Designing a minibinder against a Pseudomonas phage tail assembly chaperone

The surface this binder covers on the phage tail assembly chaperone runs along one face of a helix, across a neighboring loop and onto a short strand. It mixes small and hydrophobic side chains with polar and acidic ones.

Target sequence: MYFYSATNRGFYERATHGADMPPDVCEVSADEYGRLMEAPSQGRVIVPDHKGRPMVADAPGLVFEQQCAVERAWRDDMLLKACAVRDRHRDEQELSRPTTLTQERFGELMLYIQKLRDWPQSPGFPIEGQRPVAPAWLAEQP

The starting design, a minibinder of 65 residues: SIAAKLYKLFRYSYLIGNGNYDEEMLEEFKELLEEIKRRGRLSDKIYRNYRNEYEFAMRKIEKSR

The two are predicted to dock like this:
Amino acid sequence: MYFYSATNRGFYERATHGADMPPDVCEVSADEYGRLMEAPSQGRVIVPDHKGRPMVADAPGLVFEQQCAVERAWRDDMLLKACAVRDRHRDEQELSRPTTLTQERFGELMLYIQKLRDWPQSPGFPIEGQRPVAPAWLAEQP
Amino acid sequence: SIAAKLYKLFRYSYLIGNGNYDEEMLEEFKELLEEIKRRGRLSDKIYRNYRNEYEFAMRKIEKSR
């Protein structure tokens, strides 16, 4: 026999926890407990409903600050690759070697880099669907 | 990627704070926390809060062994 506390958002057993259980616990059958405990392995969470009983829900989206942090990290990840490709092109030019990128593709790359740098100031930030779009050929670069 | 790791860190923090964890999740959470901090992608305040959360959760597991 299990118990759930909405306040502590956790499960308890009378045999294990005894009198230390929170006062707001509600009874949860062994079958229901087993079904609920599958949720974390499926990327879902256990949250209280409006009556304080446990239910499975999709994990909440990130709060605004967290989403901003993720989007800045994504931008920095993309900049690392894009800047490495830019640096290779510039090195090839300095050594008077044939460049891997055409002049047109280098221009596309530089525009993309600028859009990445400006991402946190853009009107679409931090919405994932509004991210700067990389040139299609960039994914093919080592 | 660091973005994917940061997203996972935030998800694990939510799960851990709700009591929905095991030792394996805590160890992965700790690895993510330290790596993300080492890369300068986490404020000192959030790091300390998550570190304290990890230590508390880990002590509970150790006591139940």
């Amino acid at each position: 026999m299990y118990f759930y506390s909405a306040t502590n958002r956790g499960f308890y057993e009378r045999a294990t926890h005894g009198a230390d259980m929170p006062p707001d616990v509600c009874e949860v059958s062994a079958d229901e407990y087993g079904r609920l405990m599958e949720a974390p392995s499926q990327g879902r969470v256990i949250v209280p409903d409006h009556k304080g009983r446990p239910m499975v829900a999709d994990a909440p989206g990130l709060v605004f600050e967290q989403q901003c942090a993720v989007e800045r990290a994504w931008r920095d990840d993309m900049l690392l690759k894009a800047c490495a490709v830019r640096d290779r092109h510039r090195d090839e030019q300095e050594l008077s070697r044939p460049t891997t990128l055409t002049q047109e593709r280098f221009g596309e790359l530089m525009l993309y880099i600028q859009k990445l740098r400006d991402w946190p100031q853009s009107p679409g930030f931090p919405i994932e669907g509004q991210r700067p779009v990389a040139p299609a050929w960039l994914a093919e670069q080592p | 990627s660091i973005a994917a790791k940061l997203y996972k860190l935030f998800r694990y923090s939510y799960l851990i704070g709700n009591g929905n964890y095991d030792e394996e999740m805590l160890e992965e959470f700790k690895e993510l926390l330290e790596e993300i901090k080492r890369r300068g992608r986490l404020s000192d305040k959030i790091y300390r809060n998550y570190r304290n959360e990890y230590e508390f959760a880990m002590r509970k597991i150790e006591k139940s062994r």

The binder's first helix lies against Leu62, Gln66, Ala69, Val70, Ala73, Trp74 and Asp77 of the target and extends to Val45 and Pro60, while a binder loop reaches Asp76. All the structures and effects described here are computed predictions, and none has been measured. Each step mutates the best design so far, called the template, and is compared with it.

Step 1. What does F10L do in the binder's first helix? Result: predicted affinity falls sharply. Phe10 spans the target's Leu62, Gln66, Ala69 and Val70, and with leucine there the binder cannot be placed reliably. Leucine is still hydrophobic, but it may be too small to cover a patch that suits a broad, flat ring.

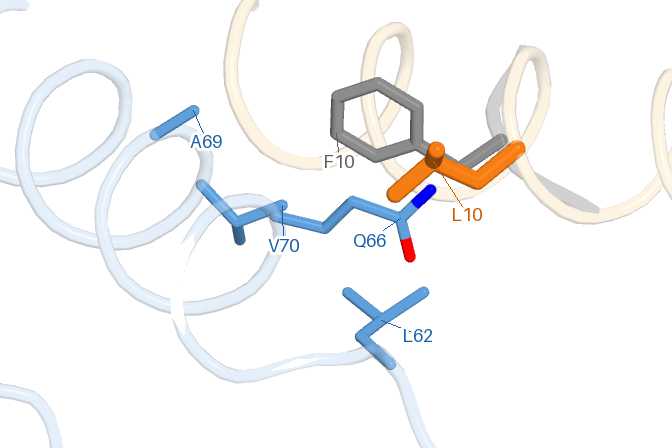
F10L laid onto the earlier design's pose near target Leu62, Gln66, Ala69 and Val70, with the old side chain gray, the new one orange and target residues blue. Dashes in these pictures mark polar contacts in a single prediction; the discussion ignores those that don't recur across predictions.

Step 2. How does Y7F, one helical turn earlier, fare? Result: it is predicted to impair binding severely. Tyr7 rests against the target's Leu62 and Val70, whereas the variant has no dependable binding position. Only a hydroxyl is removed, and it has no evident hydrogen-bond partner on the target, so the contacts do not explain the loss.

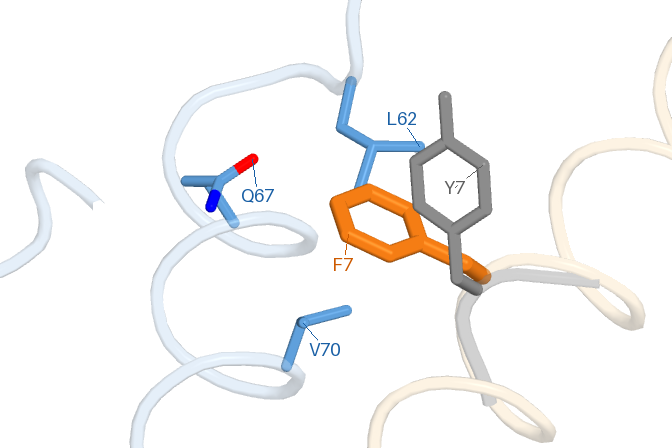
Y7F laid onto the earlier pose, with target Leu62, Gln67 and Val70.

Step 3. What happens with A3K, near the start of the same helix? Result: the mutation is expected to reduce affinity greatly. Ala3 sits against the target's Ala73 and Trp74, with its backbone hydrogen-bonded to Asp77. The lysine variant's placement is uncertain, perhaps because such a close approach leaves little room for a long, charged side chain.

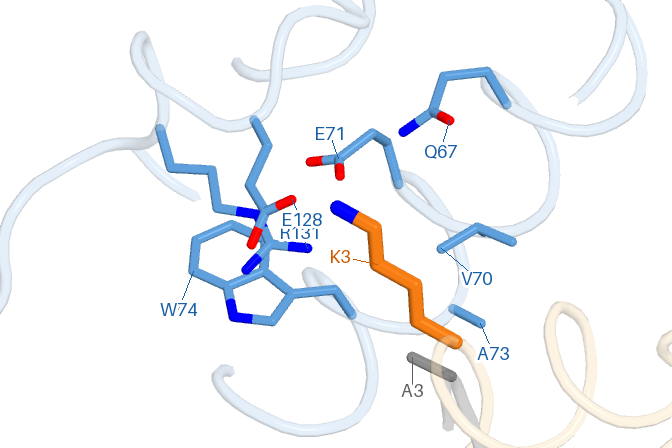
A3K laid onto the earlier pose, with target residues including Ala73, Trp74, Glu128 and Arg131.

Step 4. And A3F, an aromatic residue at that position? Result: predicted affinity falls, though less than with lysine. Again no reliable complex emerges to replace alanine's close fit against the target's Ala73 and Trp74. Since phenylalanine is uncharged, bulk looks like the shared problem.

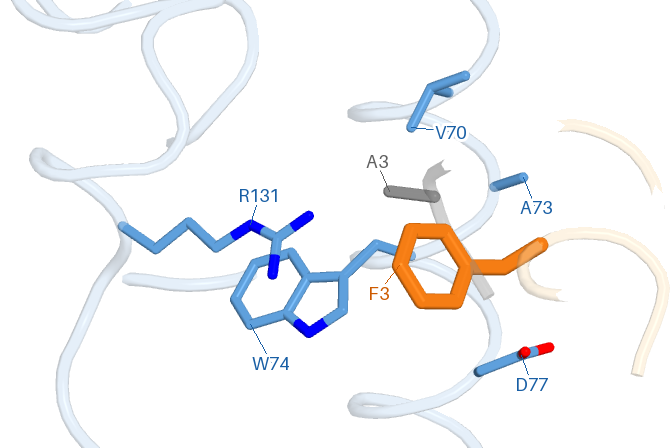
A3F with target Val70, Ala73, Trp74, Asp77 and Arg131.

Step 5. What is the effect of L6Q in the first helix? Result: it is predicted to be strongly deleterious. Leu6 covers the target's Ala69 and Val70, and the glutamine variant finds no convincing position. These nonpolar side chains offer an amide no hydrogen bonds, which probably makes it costly to bury.

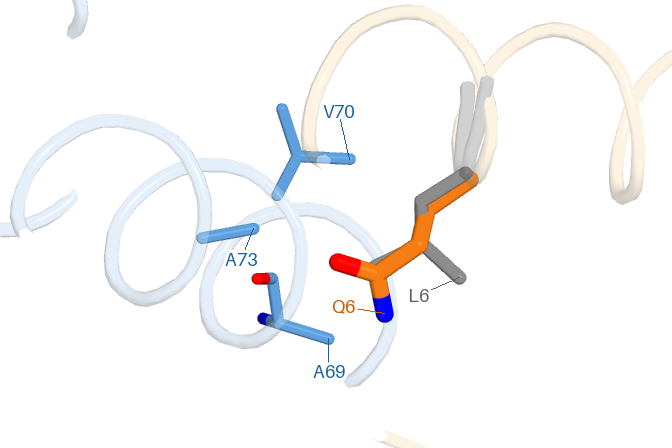
L6Q laid onto the earlier pose, with target Ala69, Val70 and Ala73.

Step 6. How does the smaller substitution L6S compare? Result: here too, predicted affinity falls steeply. The binder's placement is again unreliable. Serine is both polar and short, so it would likely leave the target's Ala69 and Val70 without the hydrophobic cover that leucine provides.

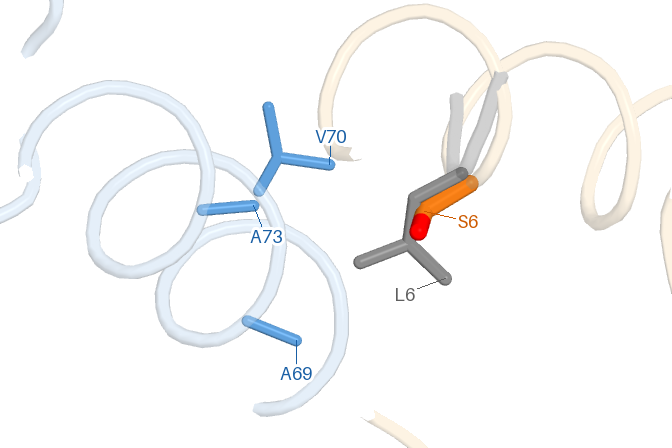
L6S laid onto the earlier pose, with target Ala69, Val70 and Ala73.

Step 7. What does R41Y do in a loop of the binder? Result: it is predicted to improve binding. Arg41 forms a salt bridge with the target's Asp76, while Tyr41 hydrogen-bonds to Asp76 and also lies against it and Ala73. Nearby, binder Ser1 gains a hydrogen bond to target Asp77, as binder Ile2 loses its packing there. A ring that adds surface contact while keeping a polar link seems worth more than the charge pair. R41Y joins the template.

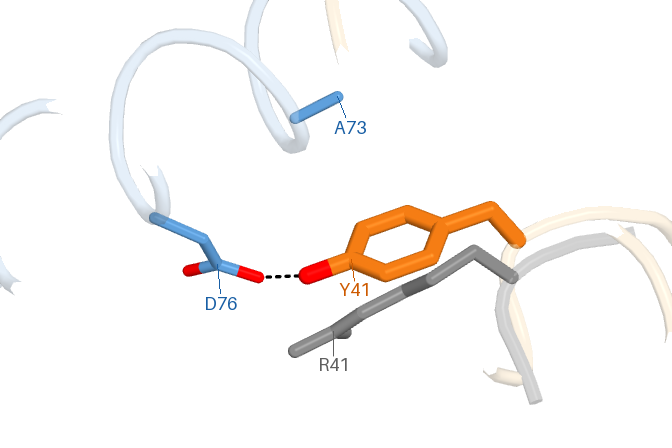
R41Y with target Ala73 and Asp76.

Step 8. What about Y50H, in the binder's third helix? Result: the mutation is expected to reduce affinity. In the template, Tyr50 hydrogen-bonds to the target's Gln66, but His50 makes no consistent contact, probably because it is too short to reach. Binder Tyr7 picks up contact with target Val70, which apparently does not compensate.

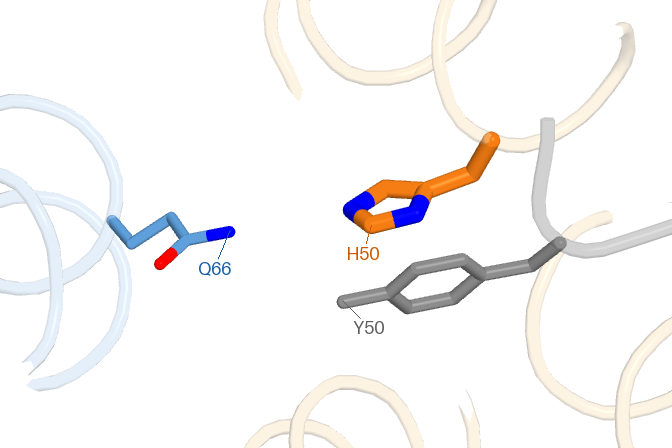
Y50H with target Gln66.

Step 9. How does Y7F behave now that the template carries Tyr41? Result: predicted affinity again falls heavily. The binder moves, and residue 7 trades the target's Leu62 for Val70. Binder Phe10, Arg11 and Tyr14 lose touch with target Leu62, Ala59 and Pro60, respectively, while binder Ile46, Arg48 and Asn49 find new contacts. The hydroxyl may help keep the first helix in position, although how remains unclear.

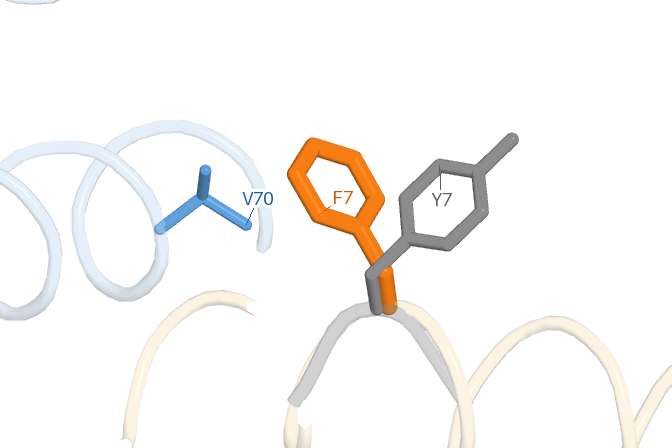
Y7F with target Val70, the old binder laid onto the new pose.

Step 10. What comes of I2Q+Y41W, which changes the first helix and the loop together? Result: the pair is predicted to impair binding substantially. Gln2 keeps the backbone hydrogen bond to the target's Asp77 but gives up isoleucine's contact with Ala73. Trp41 still lies against target Ala73 and Asp76, without tyrosine's hydrogen bond. Farther away, binder Asn18 gains contact with target Arg9. Either mutation could be responsible, and their effects cannot be separated.

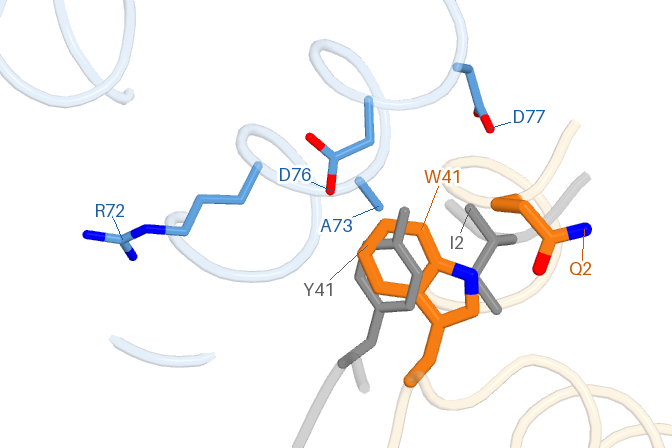
I2Q+Y41W with target Arg72, Ala73, Asp76 and Asp77.

Step 11. What does Y41I do on its own? Result: it is predicted to be deleterious. Ile41 touches the target's Ala69 and Ala73 but cannot hydrogen-bond to Asp76 as tyrosine does. The binder shifts, and despite new contacts from its Ile2 and Tyr7, its Ala3 leaves target Ala73 and Trp74 and its Ser1 releases Asp77. Hydrophobic contact alone appears insufficient at position 41.

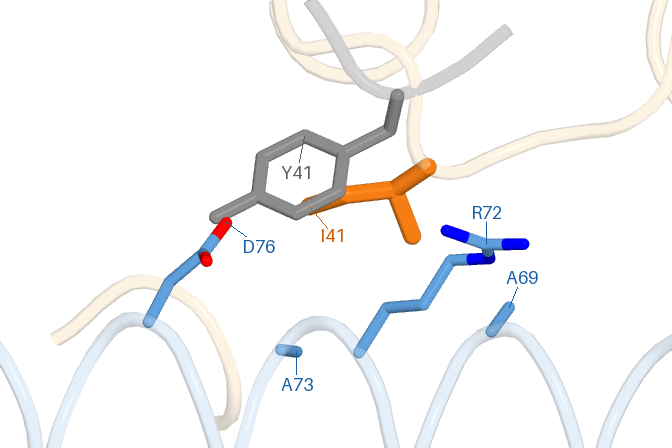
Y41I with target Ala69, Arg72, Ala73 and Asp76.

Step 12. How does the combination F10V+Y41H fare? Result: a large fall in affinity is predicted. The template has Phe10 against the target's Leu62, Gln66 and Val70 and Tyr41 bonded to Asp76, but the variant cannot be positioned with any certainty. Both replacements are smaller and may fail to reach those partners, though neither can be singled out.

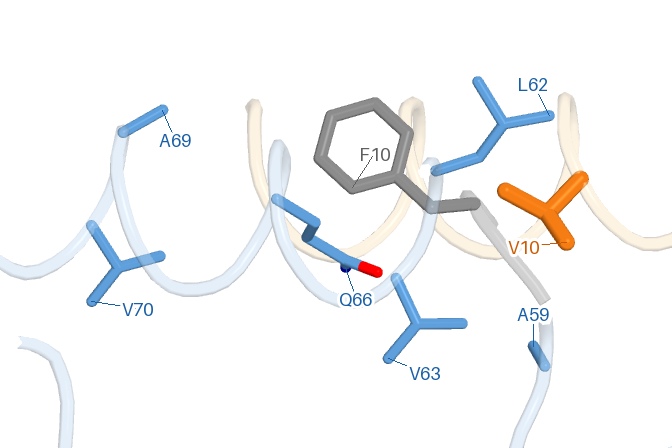
F10V, from the F10V+Y41H variant, with target residues including Leu62, Gln66, Ala69 and Val70.

Step 13. What happens when Y41K returns a positive charge to the loop? Result: it is expected to reduce affinity drastically. Lys41 forms a salt bridge with the target's Asp76, but tyrosine's packing against Ala73 and Asp76 is gone and the binder adopts a different arrangement. As with arginine, charge pairing seems a poor substitute for a ring with a hydroxyl.

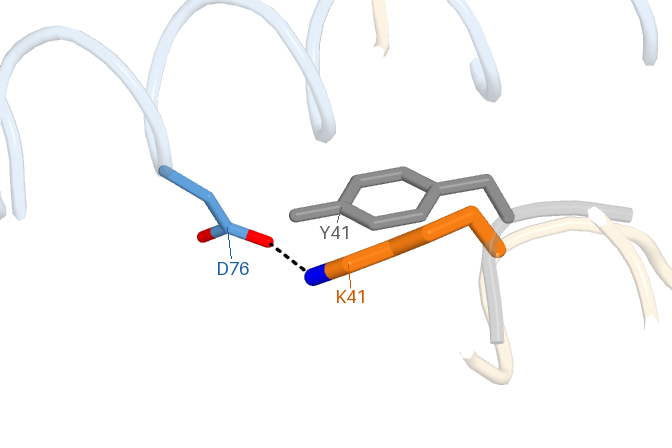
Y41K with target Asp76, the old binder laid onto the new pose.

Step 14. What does the larger residue of L6Y do in the first helix? Result: predicted affinity falls a long way. Leucine's fit against the target's Ala69 and Val70 gives way to an uncertain complex. Together with glutamine and serine, this suggests that the site needs a nonpolar side chain of moderate size.

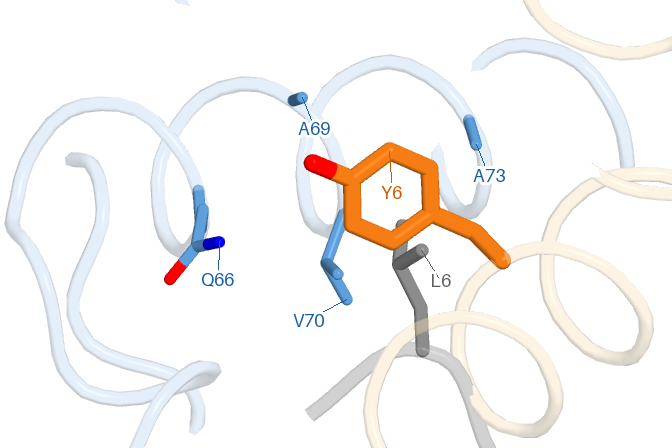
L6Y with target Gln66, Ala69, Val70 and Ala73.

Step 15. And Y7W, at the next position along? Result: it is predicted to impair binding, though less than Y7F. Like phenylalanine, tryptophan contacts the target's Val70 in place of Leu62, and the binder slides. Binder Ala3, Arg11 and Tyr14 lose target Trp74, Ala59 and Pro60, respectively. Both a smaller and a larger ring unsettle the helix, suggesting a preference for tyrosine itself.

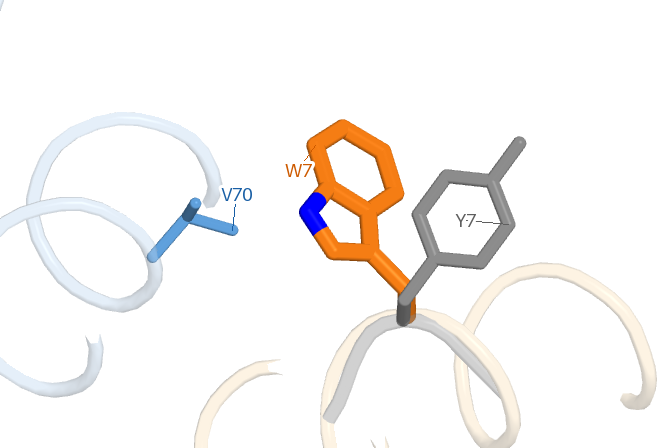
Y7W with target Val70, the old binder laid onto the new pose.

Step 16. What is the effect of N20Q, in the loop after the first helix? Result: predicted affinity rises. Asn20 hydrogen-bonds to the backbone of the target's Ile46. Gln20 keeps that bond and also nestles against target Pro40, Val45 and Ile46. The extra methylene probably lets it meet this nonpolar surface while the amide still reaches the strand's backbone. N20Q is carried into the template.

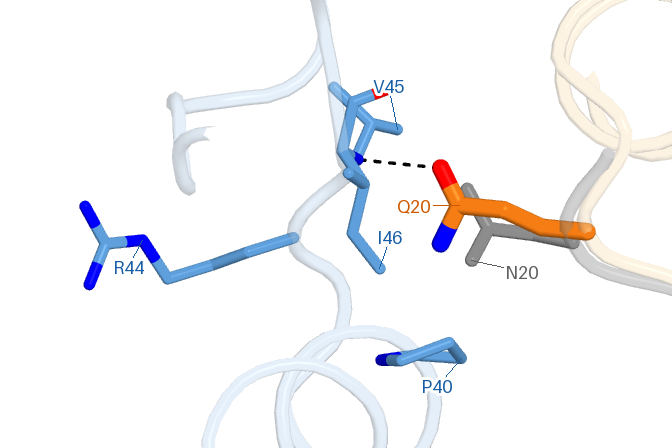
N20Q with target Pro40, Arg44, Val45 and Ile46, the old binder laid onto the new pose.

Step 17. What does F10L+L15Y do to the first helix? Result: it is predicted to be highly deleterious. Leu10 retains the target's Leu62 and Gln66 but loses Ala69 and Val70, and Tyr15 lacks even leucine's glancing contact with Val45. As the binder shifts, its Tyr7 leaves target Leu62 and its Gln20 loses the backbone hydrogen bond, although its third helix gains contacts with target Glu65 and Gln66. F10L is damaging alone in step 1, so it may explain much of this, while the effect of L15Y is unknown.

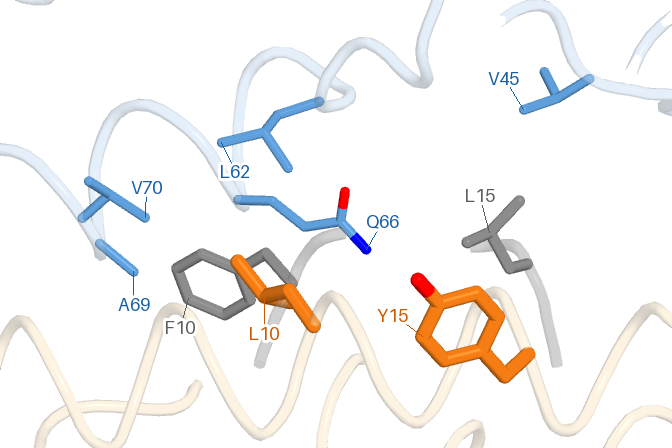
F10L+L15Y with target Val45, Leu62, Gln66, Ala69 and Val70.

Step 18. How does A3T+I46M, spanning the binder's first and third helices, perform? Result: the pair is expected to enhance affinity. Thr3 keeps alanine's contact with the target's Trp74 and its backbone bond to Asp77, and adds hydrogen bonds to Asp77 and the backbone of Ala73 and Trp74. Compact and polar, it plausibly fits where lysine and phenylalanine are too large. The binder's Ile46 has no lasting target contact, whereas the longer Met46 reaches target Glu65 and Gln66. Binder Arg11 also gains contact with target Gly43, and binder Tyr50 recovers its hydrogen bond to Gln66. Neither mutation is tested alone, so the credit belongs to the pair, and both enter the template.

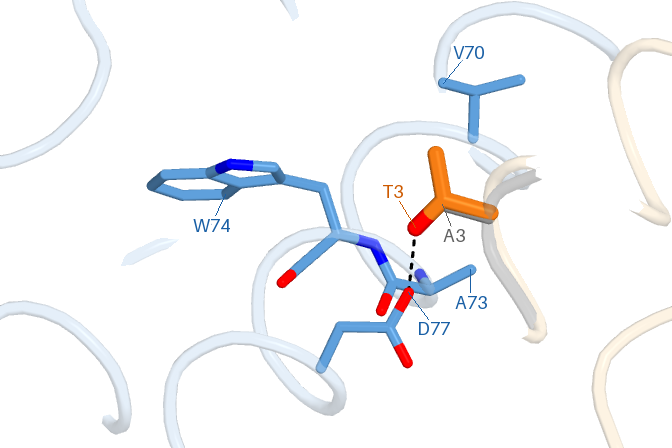
A3T, from the A3T+I46M variant, with target Val70, Ala73, Trp74 and Asp77, the old binder laid onto the new pose.

Step 19. What does N18R do at the end of the first helix? Result: it is predicted to be roughly neutral. Asn18 only grazes the target's Asn8 and Arg9, while Arg18 lies against Pro40 and Gly43 and hydrogen-bonds to the Pro40 backbone. However, the binder moves and its Arg11 loses contact with Gly43, so gain and loss may cancel. The template keeps Asn18.

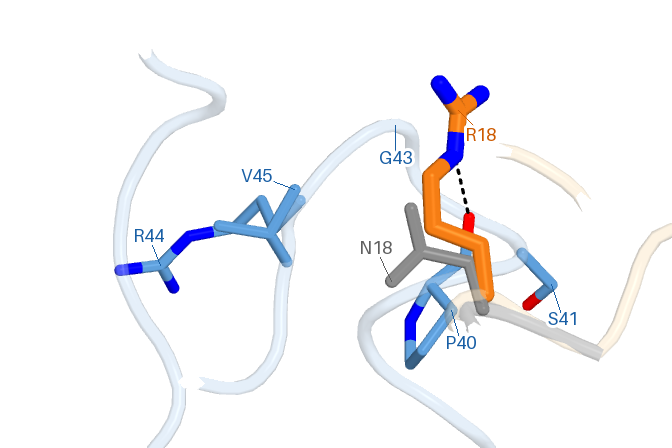
N18R with target Pro40, Ser41, Gly43, Arg44 and Val45, the old binder laid onto the new pose.

The best design overall is the one from step 18, carrying A3T+N20Q+R41Y+I46M. Its predicted binding is far better than that of the starting design, and its interface is modelled with confidence.

Final sequence: SITAKLYKLFRYSYLIGNGQYDEEMLEEFKELLEEIKRRGYLSDKMYRNYRNEYEFAMRKIEKSR

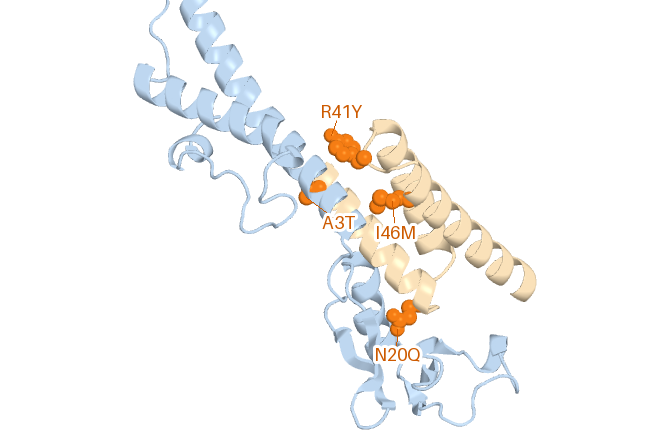
The final complex, with the target pale blue, the binder pale orange and the side chains that differ from the start as orange spheres.

For this target, the predictions favor a binder helix that presents Leu6, Tyr7 and Phe10 to the patch around target Leu62, Gln66, Ala69 and Val70. Position 6 appears to need a medium-sized hydrophobic residue, position 7 tyrosine specifically, and position 10 a broad ring. Position 3, close to target Trp74 and Asp77, favors a small side chain, with threonine offering extra hydrogen bonds.

Around that core, the predictions favor side chains that reach the target and either pack against it, hydrogen-bond to it, or do both. Binder Tyr41 does both at target Asp76, and binder Gln20 meets the strand at target Ile46. From the third helix, Tyr50 bonds to target Gln66, and Met46, supported only in combination with Thr3, covers Glu65 and Gln66. The changes to avoid are bulk at position 3, polar or oversized residues at 6, other rings at 7, smaller side chains at 10 or 50, and a purely charged or purely hydrophobic residue at 41.